How does a small helical protein hold on to a surface where greasy side chains, exposed backbone and charged groups lie side by side? Nonpolar patches favor burial, while polar groups give up their water at a cost unless they find a new partner. That was the problem posed to a 63-residue minibinder by a site on the UPF0215 protein Nst1_065, from Nanoarchaeota. The structures here were modeled, so read every effect on binding as a prediction.

Target sequence: MDIKREIRILGIDDGYFDRNKDKYTIIVGVIMRGSLQIDGILSNKIEIDGFDINDRIIEMIKRTKHYDQLRIIATNGISFGGFNLIDFEYLYNELEIPIISFVRKRPNINKFIEAIKHTKDYEKRLEIVKKYPEPKSYKTEYGTLYFQYYGLEYNDVINIIKLTSVHSRIPEPIRVAHLIAMGITKGYSRGKP

Starting binder: GEEELEEALEEAIEQLEAVLEKAKRMGNGALRVSAAVGRELLRAANNVLRAPRALAAYRRRHQ

Backbone model:
Amino acid sequence: MDIKREIRILGIDDGYFDRNKDKYTIIVGVIMRGSLQIDGILSNKIEIDGFDINDRIIEMIKRTKHYDQLRIIATNGISFGGFNLIDFEYLYNELEIPIISFVRKRPNINKFIEAIKHTKDYEKRLEIVKKYPEPKSYKTEYGTLYFQYYGLEYNDVINIIKLTSVHSRIPEPIRVAHLIAMGITKGYSRGKP
Amino acid sequence: GEEELEEALEEAIEQLEAVLEKAKRMGNGALRVSAAVGRELLRAANNVLRAPRALAAYRRRHQ
Repeated sequence: MDIKREIRILGIDDGYFDRNKDKYTIIVGVIMRGSLQIDGILSNKIEIDGFDINDRIIEMIKRTKHYDQLRIIATNGISFGGFNLIDFEYLYNELEIPIISFVRKRPNINKFIEAIKHTKDYEKRLEIVKKYPEPKSYKTEYGTLYFQYYGLEYNDVINIIKLTSVHSRIPEPIRVAHLIAMGITKGYSRGKP
Repeated sequence: GEEELEEALEEAIEQLEAVLEKAKRMGNGALRVSAAVGRELLRAANNVLRAPRALAAYRRRHQ
């Protein structure tokens, strides 16, 4: 992949929710030129512990004028609104845009599967998880970053990390998406993505 | 200095939060706002990018 300084990257995070009160939360997408400038802000609504995250991402991307320019989708993890799970292959097949999910902590698949088994319709979630790419890692100057990806090569992911990890190891499109999502749903933007 | 840059970042975040509260009152749970509020949101969000870059550059010079 040809990764230019101003490559168009969509960063996605979800908002705060109270499992006891809320049926839905939001997702926020931030379209950036590398780490230089925000060109657009997208949003949609997802069901807590639902199965609609992937279709809601596809929907908000296909509605934007920026779709043809997007080269990378970067998500804050794979789990949204609780256990509404990213499906890398489905997203890639529908959008033809590579997907990278980033986390700060080393993934523990066994603990994740155990948590899933406590949810309604967990077998559907397990079908999604069993298709997941093998997690990889990269040591940045800000610490080790873990990720899963589909539709691009490891070295391309590293170049994206180097381009977008300006203030911390978290890519800037995700950091800004986090600030916006938390600001809308909780009223203040504390906490790290 | 570093303290002033940290305050600028916090101020940018606060300004973003103020615009988001306005957008929340107008919207239906998705960010559907007027063109004027949309421009204000983009400006506030882009200010949040500038402050971290300045802070990171300062810290690199003073390692």

The binder had two helices joined by a loop. Each mutant was made from, and compared with, the best version so far, called the working design.

Changing leucine 20 to phenylalanine and arginine 59 to asparagine reduced predicted binding. Leu20, in the first helix, had rested against the target's Ile180, Gly183 and Ile184, while Arg59, in the second, had no steady partner. The mutant could not be placed reliably on the target. The ring may have been too bulky, but neither replacement was tested alone.

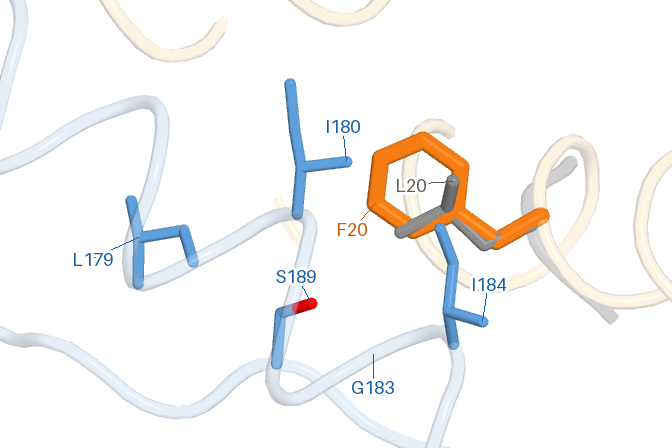
Leucine 20 to phenylalanine, with the old side chain gray, the new one orange, and target residues including Ile180, Gly183 and Ile184 blue. The close-ups each come from a single predicted structure, whose polar contacts are dashed; the text goes by what most predictions agree on, which may be fewer bonds.

For asparagine 28 to methionine, the predicted effect was negative. This loop residue had made no consistent contact with the target, and the mutant's binding position was uncertain, so the contacts offered no explanation.

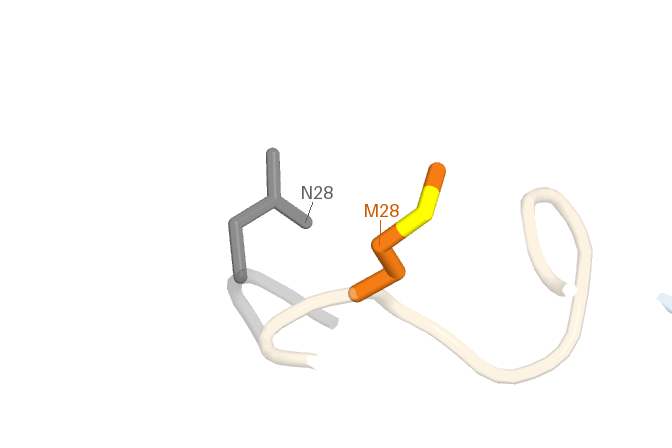
Asparagine 28 to methionine, with no target residue near enough to draw.

Leucine 49 to aspartate was predicted to be damaging. From the second helix, the leucine had nestled among the target's Met32, Leu36, Gln37, Ile38 and Glu172. No dependable arrangement emerged with aspartate, plausibly because it put a short, charged group among nonpolar side chains and beside another acid.

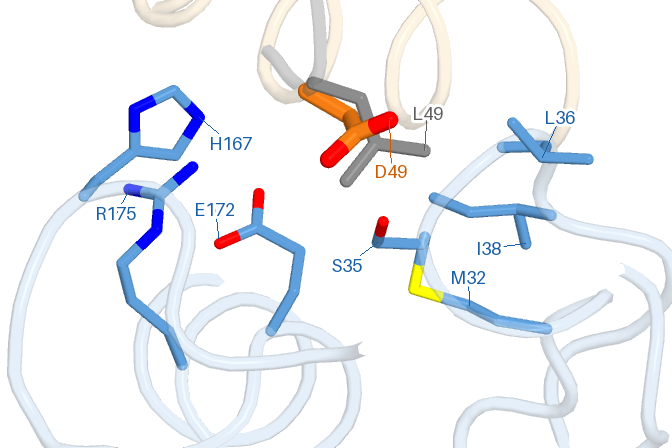
Leucine 49 to aspartate, near the target's Met32, Leu36, Ile38 and Glu172.

With arginine 59 to methionine, predicted binding was reduced. The arginine had no lasting target contact, yet the mutant lacked a convincing placement. The cause was unclear, and the starting binder remained the working design.

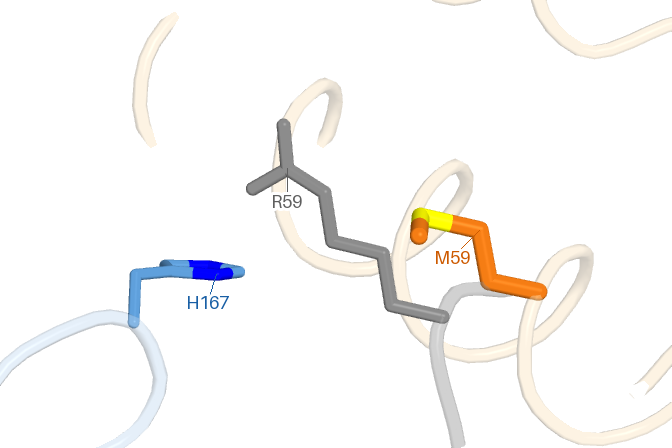
Arginine 59 to methionine, shown with the target's His167.

Proline 52 to glutamate had a strongly positive predicted effect and was carried forward. The proline, in the second helix, had leaned on the target's His167. Glutamate formed a salt bridge, a pairing of opposite charges, with the target's Arg175, which apparently outweighed repulsion from nearby target Glu172. Removing proline may also have eased strain in the helix. Elsewhere, the binder's Leu42 picked up the target's Asp39, while the losses included a hydrogen bond from the backbone of binder Val48 to that same Arg175.

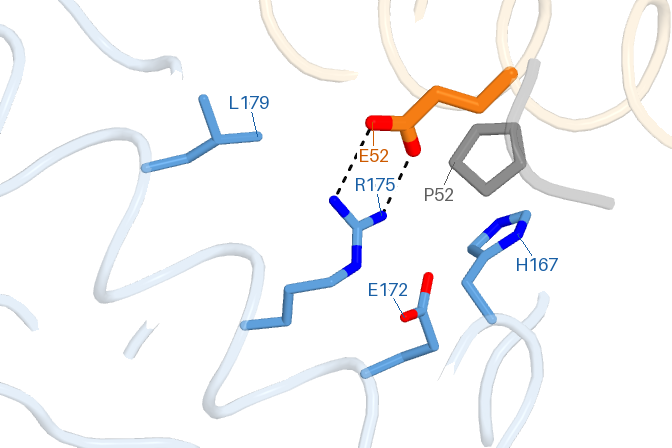
Proline 52 to glutamate, beside the target's His167, Glu172 and Arg175.

Glutamate 52 to aspartate sharply reduced predicted binding, and the complex could no longer be modeled with confidence. Aspartate carries the same charge but is one carbon shorter, so it may have struggled to reach the target's Arg175. It is also less at home in a helix.

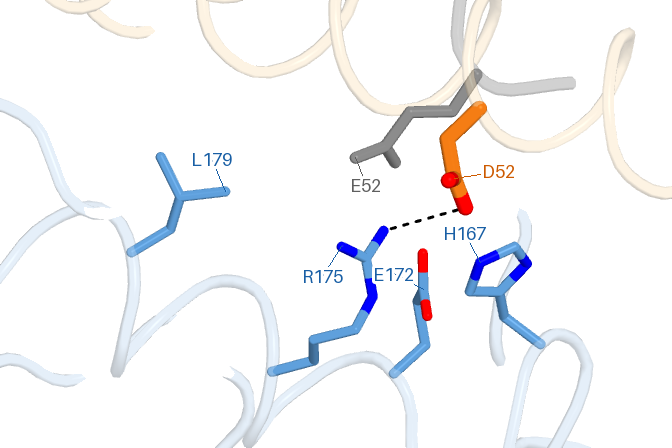
Glutamate 52 to aspartate, with the target's His167, Glu172 and Arg175.

Together, glycine 38 to arginine and leucine 42 to isoleucine were predicted to be advantageous, and both entered the working design. These second-helix positions faced a target strand. Where glycine had lacked a regular partner, arginine hydrogen-bonded to the backbone of the target's Ile41. Isoleucine kept leucine's contacts with target Ile38 and Ile41 but touched Gly40 in place of Asp39. The binder also shifted, losing contacts such as that of its Leu20 with the target's Ile184. Neither replacement could be credited separately.

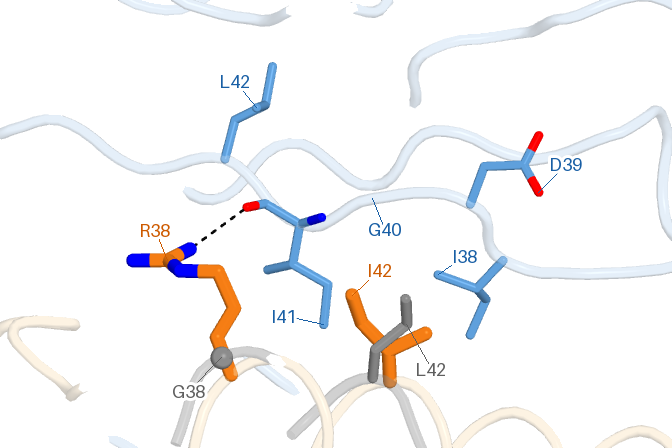
Glycine 38 to arginine and leucine 42 to isoleucine, along target residues Ile38 to Leu42.

Alanine 18 to serine left predicted binding essentially unchanged and was not kept. Neither side chain at this first-helix position engaged the target steadily, so the added hydroxyl probably had little to do.

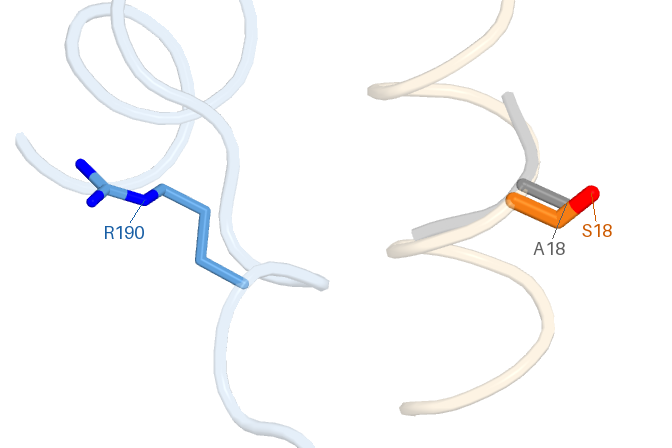
Alanine 18 to serine, shown with the target's Arg190.

The predicted effect of lysine 24 to methionine plus isoleucine 42 to valine was negative. In the first helix, methionine touched the target's Ile184 as lysine had, and in the second, valine retained the target's Ile38, Gly40 and Ile41. Some contacts even returned elsewhere. The smaller valine may have filled its space less well, or lysine's charge may have mattered, but the contacts did not settle it.

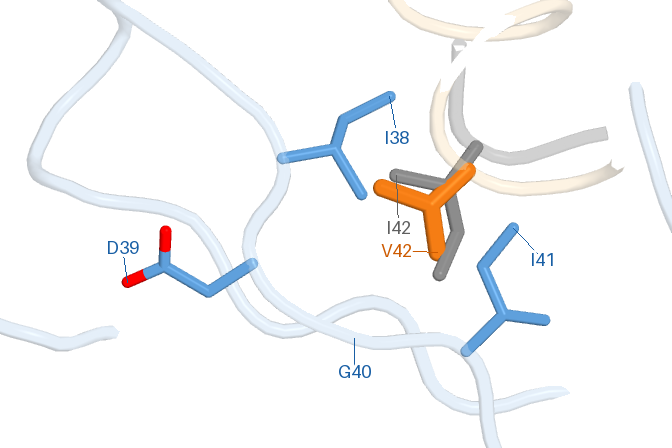
Isoleucine 42 to valine, facing the target's Ile38, Gly40 and Ile41.

Lysine 24 to glutamate was predicted to be damaging. Both side chains lay against the target's Ile184, so no lost contact accounted for the result. The reversed charge was one possible cause, and a shorter stretch of hydrocarbon another.

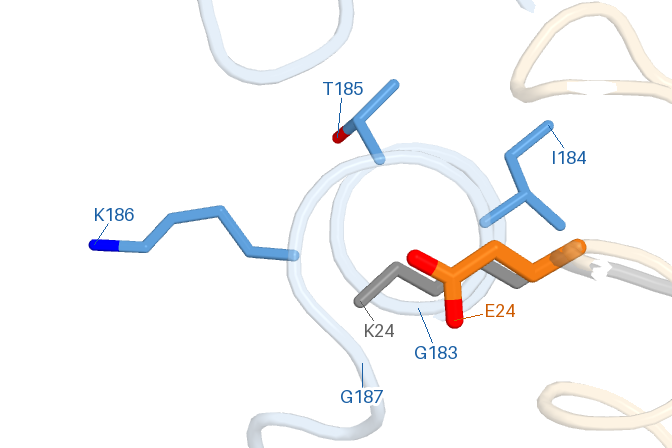
Lysine 24 to glutamate, beside target residues Gly183 to Gly187.

Changing leucine 49 to glutamine reduced predicted binding. In the working design the leucine touched the target's Ile38, and glutamine traded this for a hydrogen bond to target Glu172. That bond seemingly did not repay the loss of nonpolar packing.

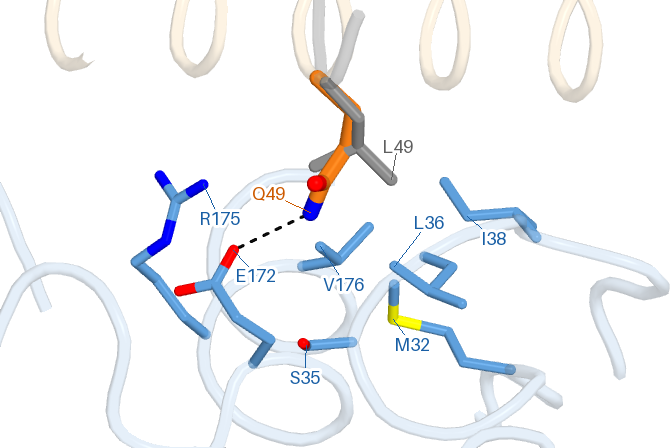
Leucine 49 to glutamine, among the target's Met32, Ile38 and Glu172.

Leucine 49 to glutamate had a negative predicted effect. The new side chain left the target's Ile38 for its Met32 and Glu172, and made a salt bridge with its Arg175. Crowding two acids together probably carried a cost, but since neutral glutamine had also fallen short, the simplest reading was that this position preferred a hydrophobic residue.

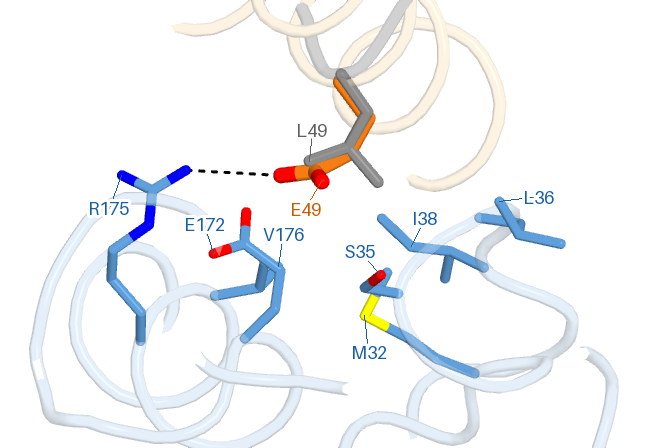
Leucine 49 to glutamate, with the target's Met32, Ile38, Glu172 and Arg175.

In the loop, leucine 31 to tyrosine was predicted to be tolerated, with no clear gain. Leucine had contacted the target's Ser43 and Ile184. Tyrosine instead lay against target Tyr24, Thr25, Ile26 and Lys45, and hydrogen-bonded to the Tyr24 backbone. One patch appeared to be worth about as much as the other, and leucine stayed.

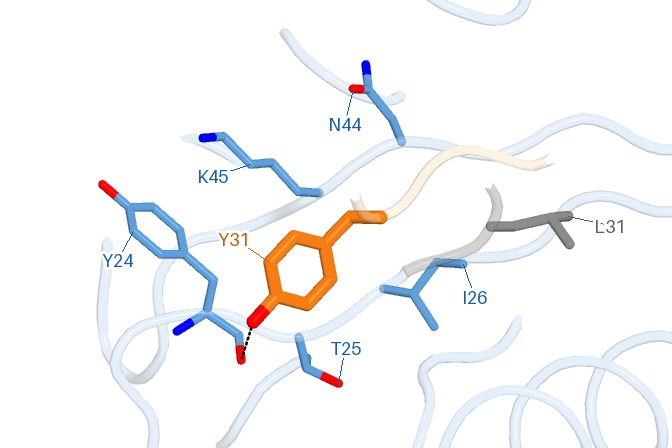
Leucine 31 to tyrosine, with the old binder overlaid on the new placement near the target's Tyr24, Thr25, Ile26 and Lys45.

Glutamate 52 to leucine was predicted to be severely damaging. In the working design, glutamate both hydrogen-bonded to the target's His167 and paired with its Arg175. Leucine touched target His167 and Pro193 but could make neither polar interaction. Since leucine suits helices well, glutamate's advantage probably went beyond simply removing proline.

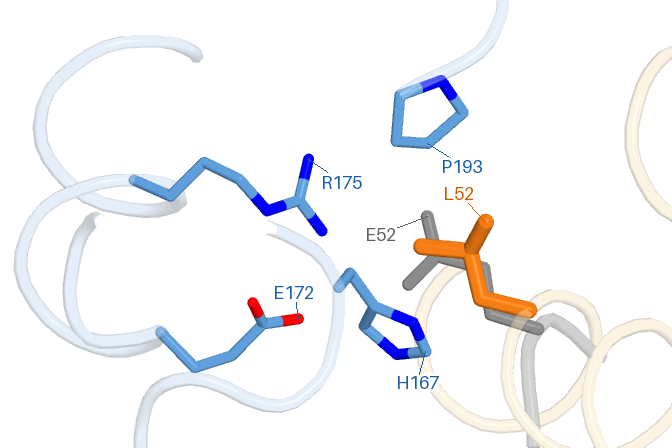
Glutamate 52 to leucine, near the target's His167, Arg175 and Pro193.

With glycine 29 to aspartate, predicted binding was improved, and this mutant became the working design. The glycine, in the loop, had only grazed the target's Ile26, Ile184 and Thr185, and aspartate found no steady partner. Its neighbors gained contacts, however: binder Lys24, Asn28 and Leu31 met target Lys186, Ile26 and Val28, respectively, although binder Arg38 lost its hydrogen bond to the strand. The benefit may have been indirect, arising from how the loop sat.

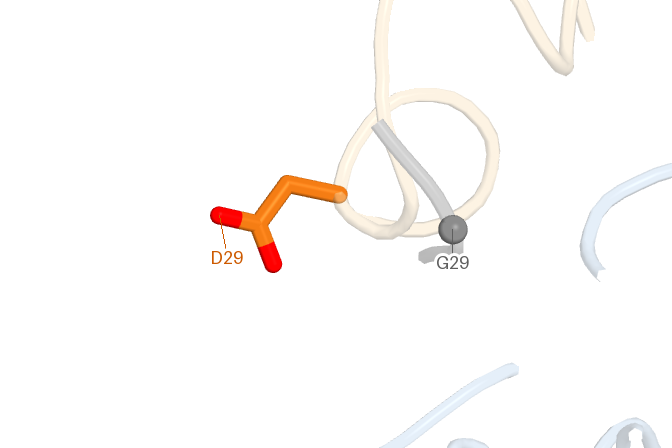
Glycine 29 to aspartate, with the old binder overlaid on the new placement and no target residue near enough to draw.

Glutamate 17 to asparagine had a roughly neutral predicted effect and was not adopted. The glutamate, in the first helix, had rested on the target's Arg190, whereas asparagine made no consistent contact, suggesting that this interaction contributed little.

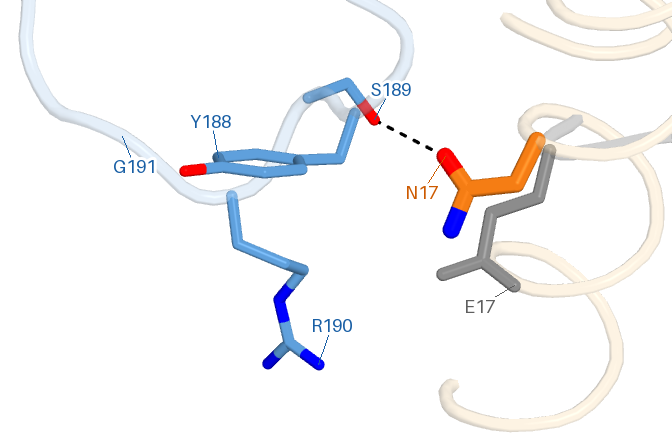
Glutamate 17 to asparagine, beside the target's Tyr188, Ser189 and Arg190.

The best design overall combined glycine 29 to aspartate, glycine 38 to arginine, leucine 42 to isoleucine and proline 52 to glutamate. Its predicted binding was greatly improved over the start, and its interface was modeled with confidence.

Final binder: GEEELEEALEEAIEQLEAVLEKAKRMGNDALRVSAAVRRELIRAANNVLRAERALAAYRRRHQ

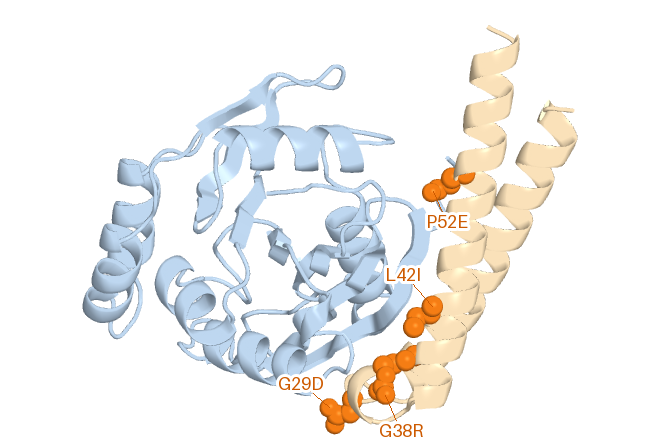
The final complex, with the target pale blue, the binder pale orange and the side chains that differ from the start as orange spheres.

Above all, the predictions favored glutamate at binder position 52, within reach of the target's Arg175 and His167, over proline, aspartate or leucine. One helical turn away, at position 49, they favored leucine against the target's Ile38 over polar or acidic side chains. Along the target strand, the preferred binder paired Arg38 with Ile42, while its Asn46 and Arg53, neither of them varied, hydrogen-bonded to the backbone of target Ile38 and Leu36.

Against the target helix, the predictions favored keeping the binder's Leu20 and Lys24, though leucine was only replaced in a double mutant. In the binder's loop they favored Asn28 and Asp29, and accepted leucine or tyrosine at position 31. They argued against glutamate at 24 and methionine at 28 or 59, and against assuming that a new hydrogen bond or salt bridge is worth the nonpolar contact it displaces.